User: How does a small helical binder cover a site where hydrophobic side chains lie among exposed loop backbone and charges of both signs? My target is a nitrogen regulatory protein from Gammaproteobacteria.

Target: MTLEALLSPRLSLCNLAGSSKKKLLLNIAQAIAEQYPQLDSDTVFNQLIARERLGSTGIGEGVAIPHCRLPGCEHPIGVLCTTEPAVDFDAADRQPVDLLFALLVPEDSEQEHLDTLAQIAGLFSDSRVREKLRAAESGDELYGLAIDSAAAA

Starting minibinder, 70 residues: MTRRERILRAARRLYRAARRELRGDPGAVRAIEDMYRYLLAQEGDEDLDMAAIQLRFAVKRLRRAYAARQ

In silico complex, binder last:
Amino acid sequence: MTLEALLSPRLSLCNLAGSSKKKLLLNIAQAIAEQYPQLDSDTVFNQLIARERLGSTGIGEGVAIPHCRLPGCEHPIGVLCTTEPAVDFDAADRQPVDLLFALLVPEDSEQEHLDTLAQIAGLFSDSRVREKLRAAESGDELYGLAIDSAAAA
Amino acid sequence: MTRRERILRAARRLYRAARRELRGDPGAVRAIEDMYRYLLAQEGDEDLDMAAIQLRFAVKRLRRAYAARQ
């Protein structure tokens, strides 16, 4: 699975609204349901929250990778977003999060999703990538920068 | 080999390689060692997964920073 295959312009969300972890995850779920009407936003939100309760998906440096297995999900779905201001995500380094990549996978997925999560984390390991994405002023720009950064990786 | 065993083996290999590579930066070595010890302590599958991701993320960051100073 390539990171480019996870990305889409409609699920690249610049300055996503939400002043809390729960509100951000709710808004991510709503965006997914708007693009995939067969997916229920409450179900997406509940699955993301259920995973987050097992332990924070904030990986440090202002980055989080929320994720879950999702009933009705037929292929992996990625959501890239930025927030302003940054939001408390209970990250291990205690930094608030302003850069998120959510990953939803089919319920019957093999255990390959760890490799996909590691690839996502790898994209954000470069501070130059993080700063380019943070500076994006639109979803289309955010998407384009992410595609360019994933291709260079 | 179980999934847990595969993750632990991969983490050990990564830790040993990173420790050798970063030996000129004692702070970086301590950071990855602390993260590796934390990973070894995780009992739940999701906690182990996140610890493995966090270790990979930190190692990649620290390798980049170290290479830039060389």

Expert: It has to bury nonpolar surface while finding partners for the polar groups it shields from water. All structures and outcomes here are computed, not measured.

User: What does F57V do to the starting binder?

Expert: Predicted binding is greatly reduced. F57, on binder helix 3, lies against target I59, G60, E61, A121, F124 and S125. With valine, the binder has no reliable placement, probably because this small side chain cannot span the patch.

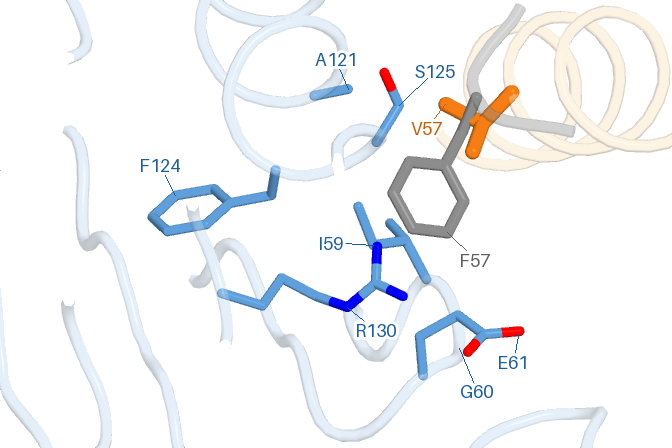
F57V near target I59, A121 and F124, with the old side chain gray, the new one orange and target residues blue. Dashes in these pictures mark polar contacts in a single prediction; some don't hold up in repeat predictions, and the text doesn't count them.

User: And E46F, on the same helix?

Expert: It scores below the start. Binder E46 forms a salt bridge with target R51 and touches target L54. The phenylalanine design cannot be positioned with confidence, so a poor fit for the ring at this partly charged spot is only an inference.

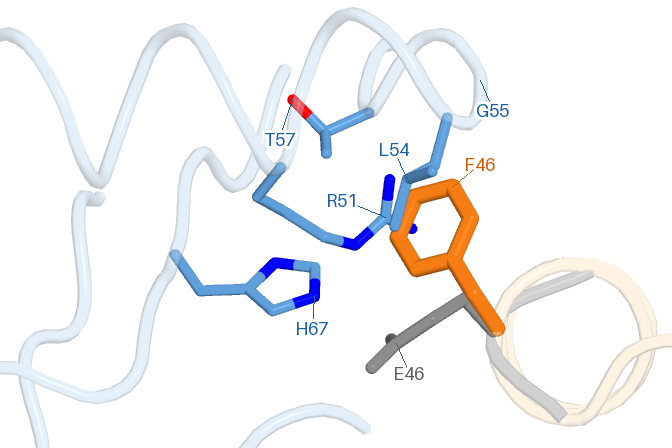
E46F laid onto the earlier design's pose, near target R51, L54 and H67.

User: What about D45L?

Expert: Predicted binding is improved, and L45 is carried forward. The helix 3 aspartate has no consistent partner, whereas leucine meets target Q111 and L114, plausibly burying more nonpolar surface. Elsewhere, binder R3 replaces I7 against target L114 and pairs with target D115, while binder E46 leaves target R51 and L54 for R69.

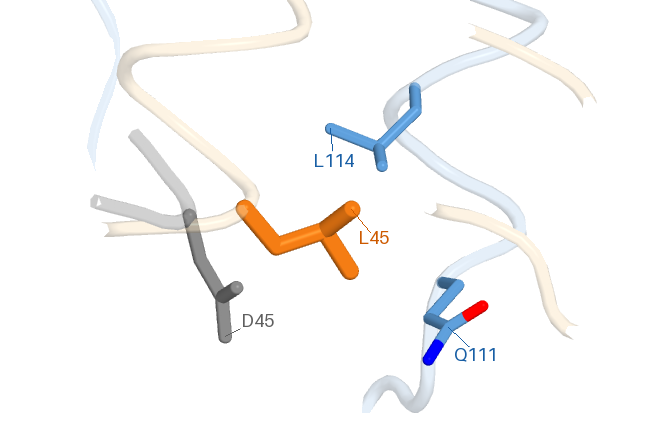
D45L beside target Q111 and L114.

User: How does Q54L fare on that background?

Expert: It brings a large predicted loss. Binder Q54 hydrogen-bonds to the backbone of target S56 and G58 and touches I59 and A92. Leucine's side chain cannot make such bonds, which may be why no dependable pose emerges.

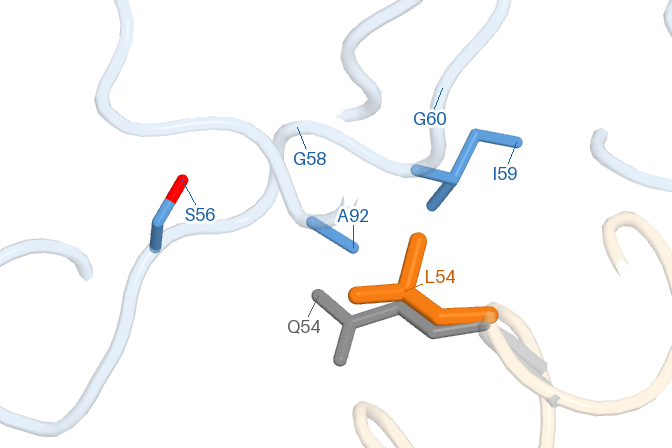
Q54L laid onto the earlier design's pose, near target S56, G58 and I59.

User: What happens with R64G?

Expert: Predicted binding is essentially unchanged, so R64 stays. In the best design so far, this helix 3 arginine merely sits near the like-charged target R130. Glycine makes no lasting contact, and there seems little to lose.

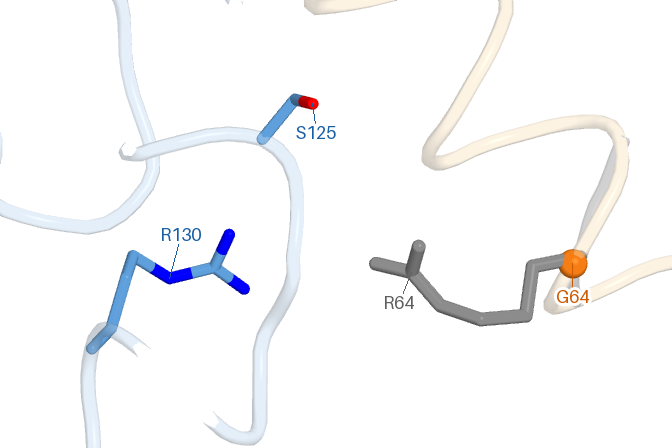
R64G near target S125 and R130.

User: And I53W?

Expert: It ranks far lower. Binder I53 nestles against target I59 and L117, while the tryptophan design has no trustworthy placement. The ring is probably too bulky for this hydrophobic space.

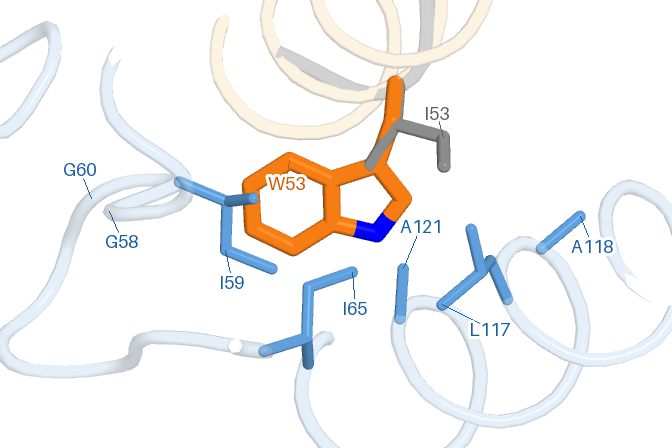
I53W laid onto the earlier design's pose, near target I59, I65 and L117.

User: What does F57I give?

Expert: This is expected to be a much weaker binder. The phenylalanine reaches from target I59 across to F124, and with isoleucine the pose becomes uncertain. Taken with valine, this suggests that a branched hydrophobic group cannot replace the broad, flat ring.

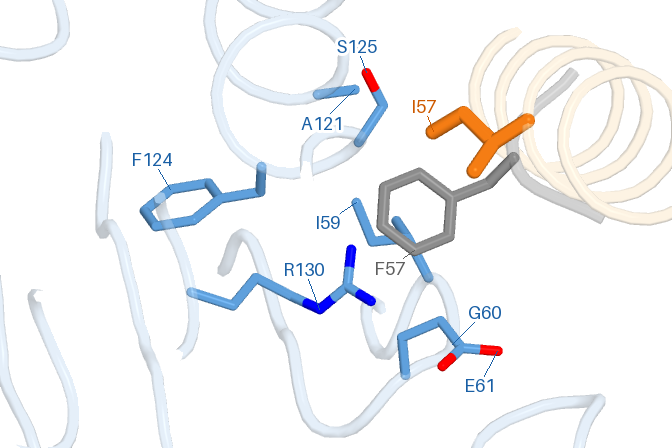
F57I among target I59, E61, F124 and S125.

User: How about E46S?

Expert: Predicted binding is reduced. Binder E46 has a salt bridge to target R69 and a hydrogen bond to H113; serine instead touches target L54. Binder R3 also loses its contacts, although F57 and R64 gain some, so the cause may extend beyond position 46.

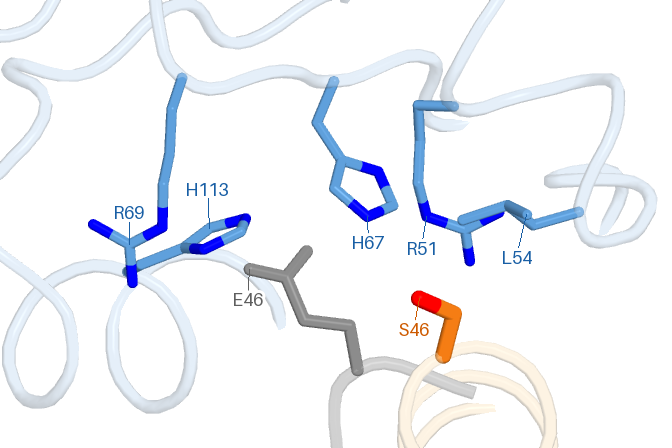
E46S near target L54, R69 and H113.

User: And D49Q?

Expert: It gives a large predicted gain and joins L45 in the best design so far. Both side chains reach from helix 3 to target L114, but glutamine also hydrogen-bonds to its backbone. The longer, neutral amide can donate a bond that aspartate cannot, a likely benefit, though neighbouring contacts also shift.

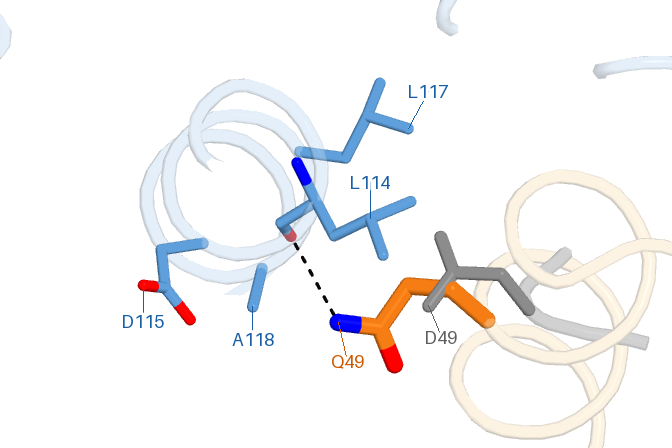
D49Q beside target L114, D115 and A118.

User: With Q49 in place, what does I53L do?

Expert: It scores below the best design so far. Binder I53 now touches target I59, L117 and A121. Leucine keeps the latter two but trades I59 for A118, suggesting that branching matters even at equal size.

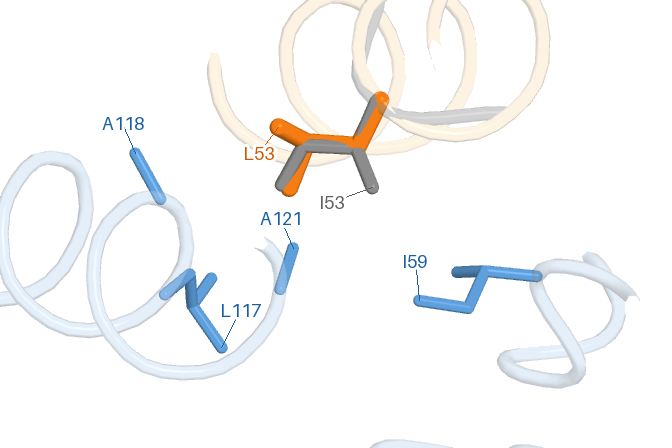
I53L among target I59, L117, A118 and A121.

User: What about E46P?

Expert: It ranks about level, and E46 is retained. Proline gives up the polar links to target R69 and H113, keeps contact with L114 and adds E110, while binder M35 reaches target A92. New packing may compensate, so the glutamate's charge does not appear indispensable.

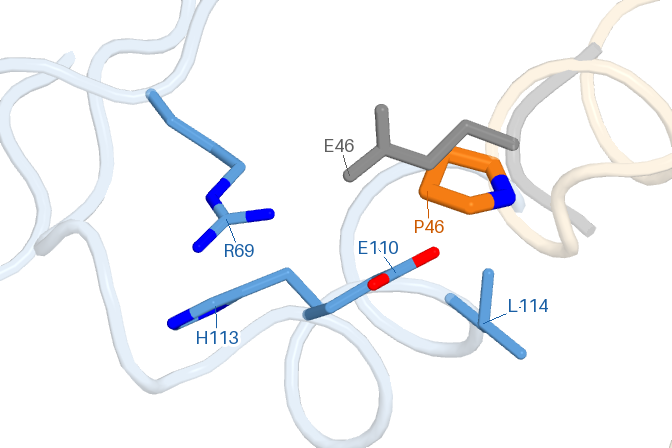
E46P near target R69, E110, H113 and L114.

User: How does Q54N compare?

Expert: It is expected to be a weaker binder. Asparagine touches target A92 but lacks glutamine's bonds to the S56 and G58 backbone, and salt bridges from binder E46 and D47 also disappear. Alongside Q54L, this suggests the position needs both an amide and enough reach.

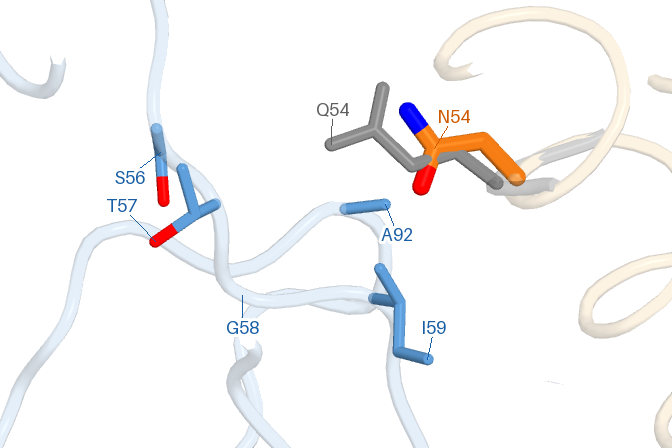
Q54N near target S56, G58 and A92.

User: And K60R?

Expert: There is no appreciable predicted change, so K60 remains. Either helix 3 side chain hydrogen-bonds to the backbone of target S125. Arginine adds packing there but approaches the positive target R130, and these effects may cancel.

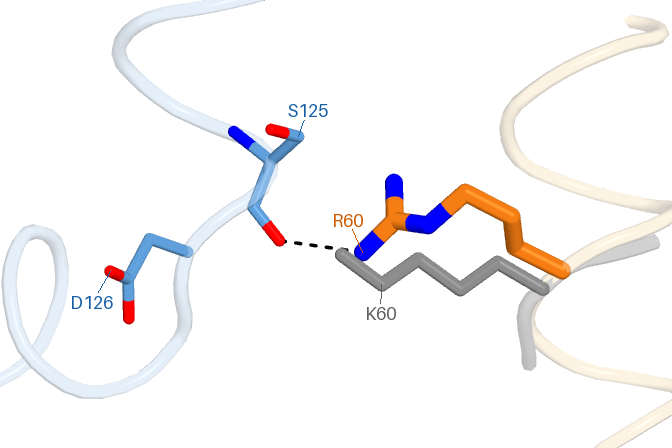
K60R beside target S125 and D126.

User: What does R61Y do?

Expert: Predicted binding is sharply reduced. Binder R61, on helix 3, rests against target E61 and forms a salt bridge with D93, while tyrosine only grazes E61. A flexible, positive side chain presumably suits these acidic loops better.

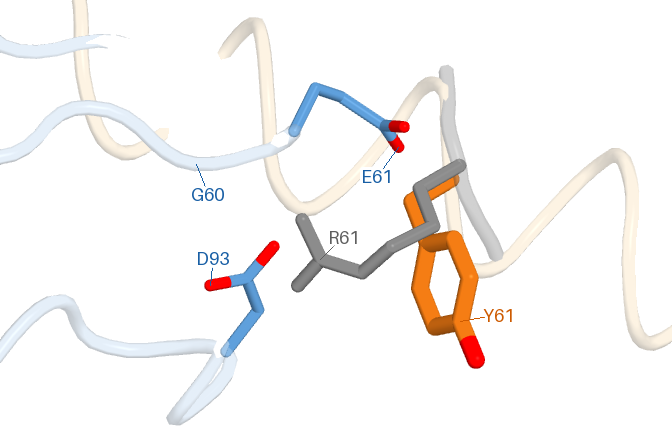
R61Y near target G60, E61 and D93.

User: How about I53M?

Expert: It scores far below the best design so far. Methionine touches the same target residues as isoleucine, I59, L117 and A121, so those contacts do not explain the loss. Binder E46 switches from target R69 and H113 to R51 and H67, perhaps reflecting an altered fit.

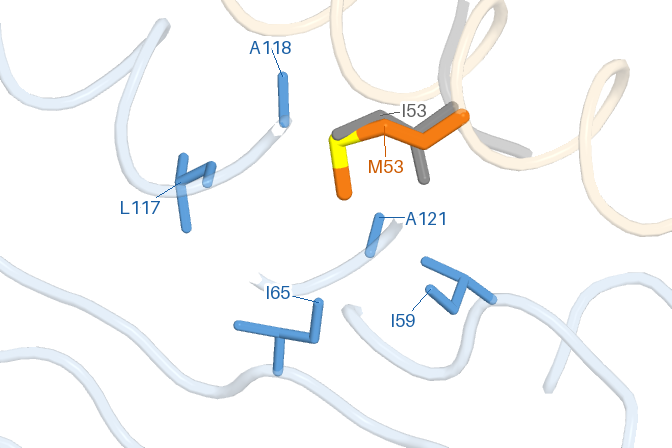
I53M among target I59, L117 and A121.

User: And D47Q?

Expert: It ranks higher, and Q47 is carried forward. The helix 3 aspartate forms a salt bridge with target R51, whereas glutamine lies against target L54. Exposed salt bridges often contribute little because water competes for both charges, so the packing may be worth more.

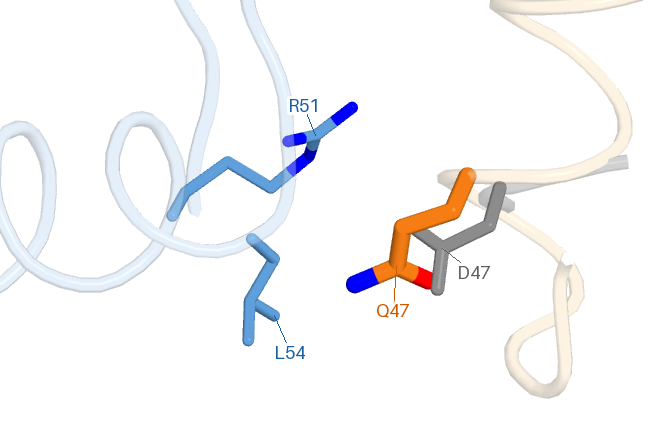
D47Q beside target R51 and L54.

User: What happens with R3F, on helix 1?

Expert: Predicted binding is about the same, and R3 stays. Phenylalanine keeps the contacts with target Q111 and L114 and touches D115 in place of the salt bridge. Added nonpolar contact may offset the lost charge pair.

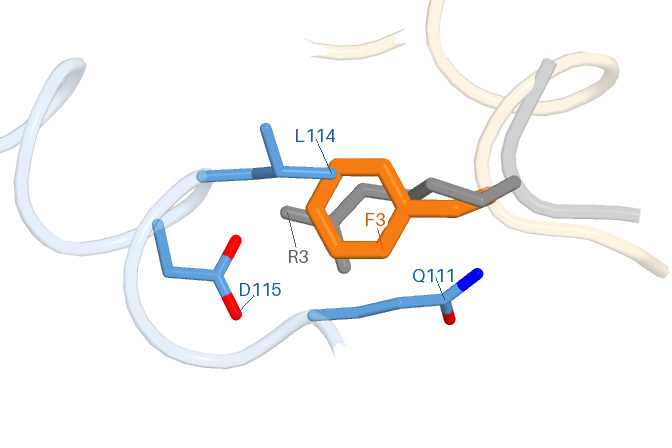
R3F beside target Q111, L114 and D115.

User: Which design is best overall?

Expert: The one carrying D45L, D47Q and D49Q. It ranks far above the start, and its interface is predicted with confidence.

Its sequence: MTRRERILRAARRLYRAARRELRGDPGAVRAIEDMYRYLLAQEGLEQLQMAAIQLRFAVKRLRRAYAARQ

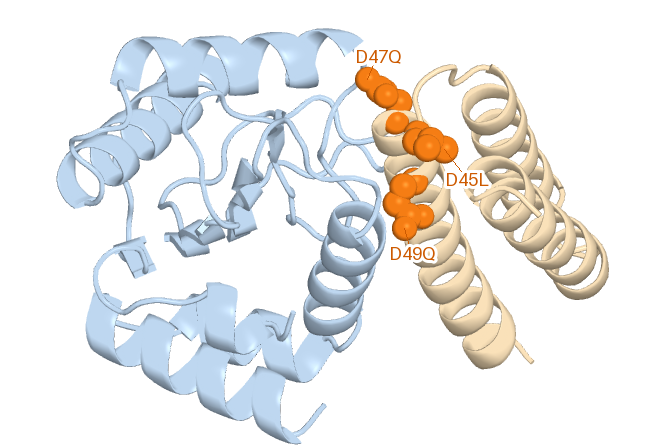
The whole final complex, with the target pale blue, the binder pale orange and the side chains changed by D45L, D47Q and D49Q as orange spheres.

User: What does this target want from a binder?

Expert: The predictions favor an interface carried by helix 3, with a closely fitted hydrophobic centre: binder I53 against target I59, L117 and A121, and the ring of binder F57 reaching target F124. Around it, they favor glutamines at binder 49 and 54 to bond with target backbone, leucine at 45 beside target L114, neutral glutamine at 47 beside target L54, and arginine at 61 facing the acidic loops.

They disfavor smaller aliphatic residues at binder 57, leucine, methionine or tryptophan at 53, a shorter or nonpolar side chain at 54, and tyrosine at 61. Binder position 46 accepts glutamate or proline but fares worse with serine or phenylalanine, while positions 3, 60 and 64 tolerate the one replacement tried at each.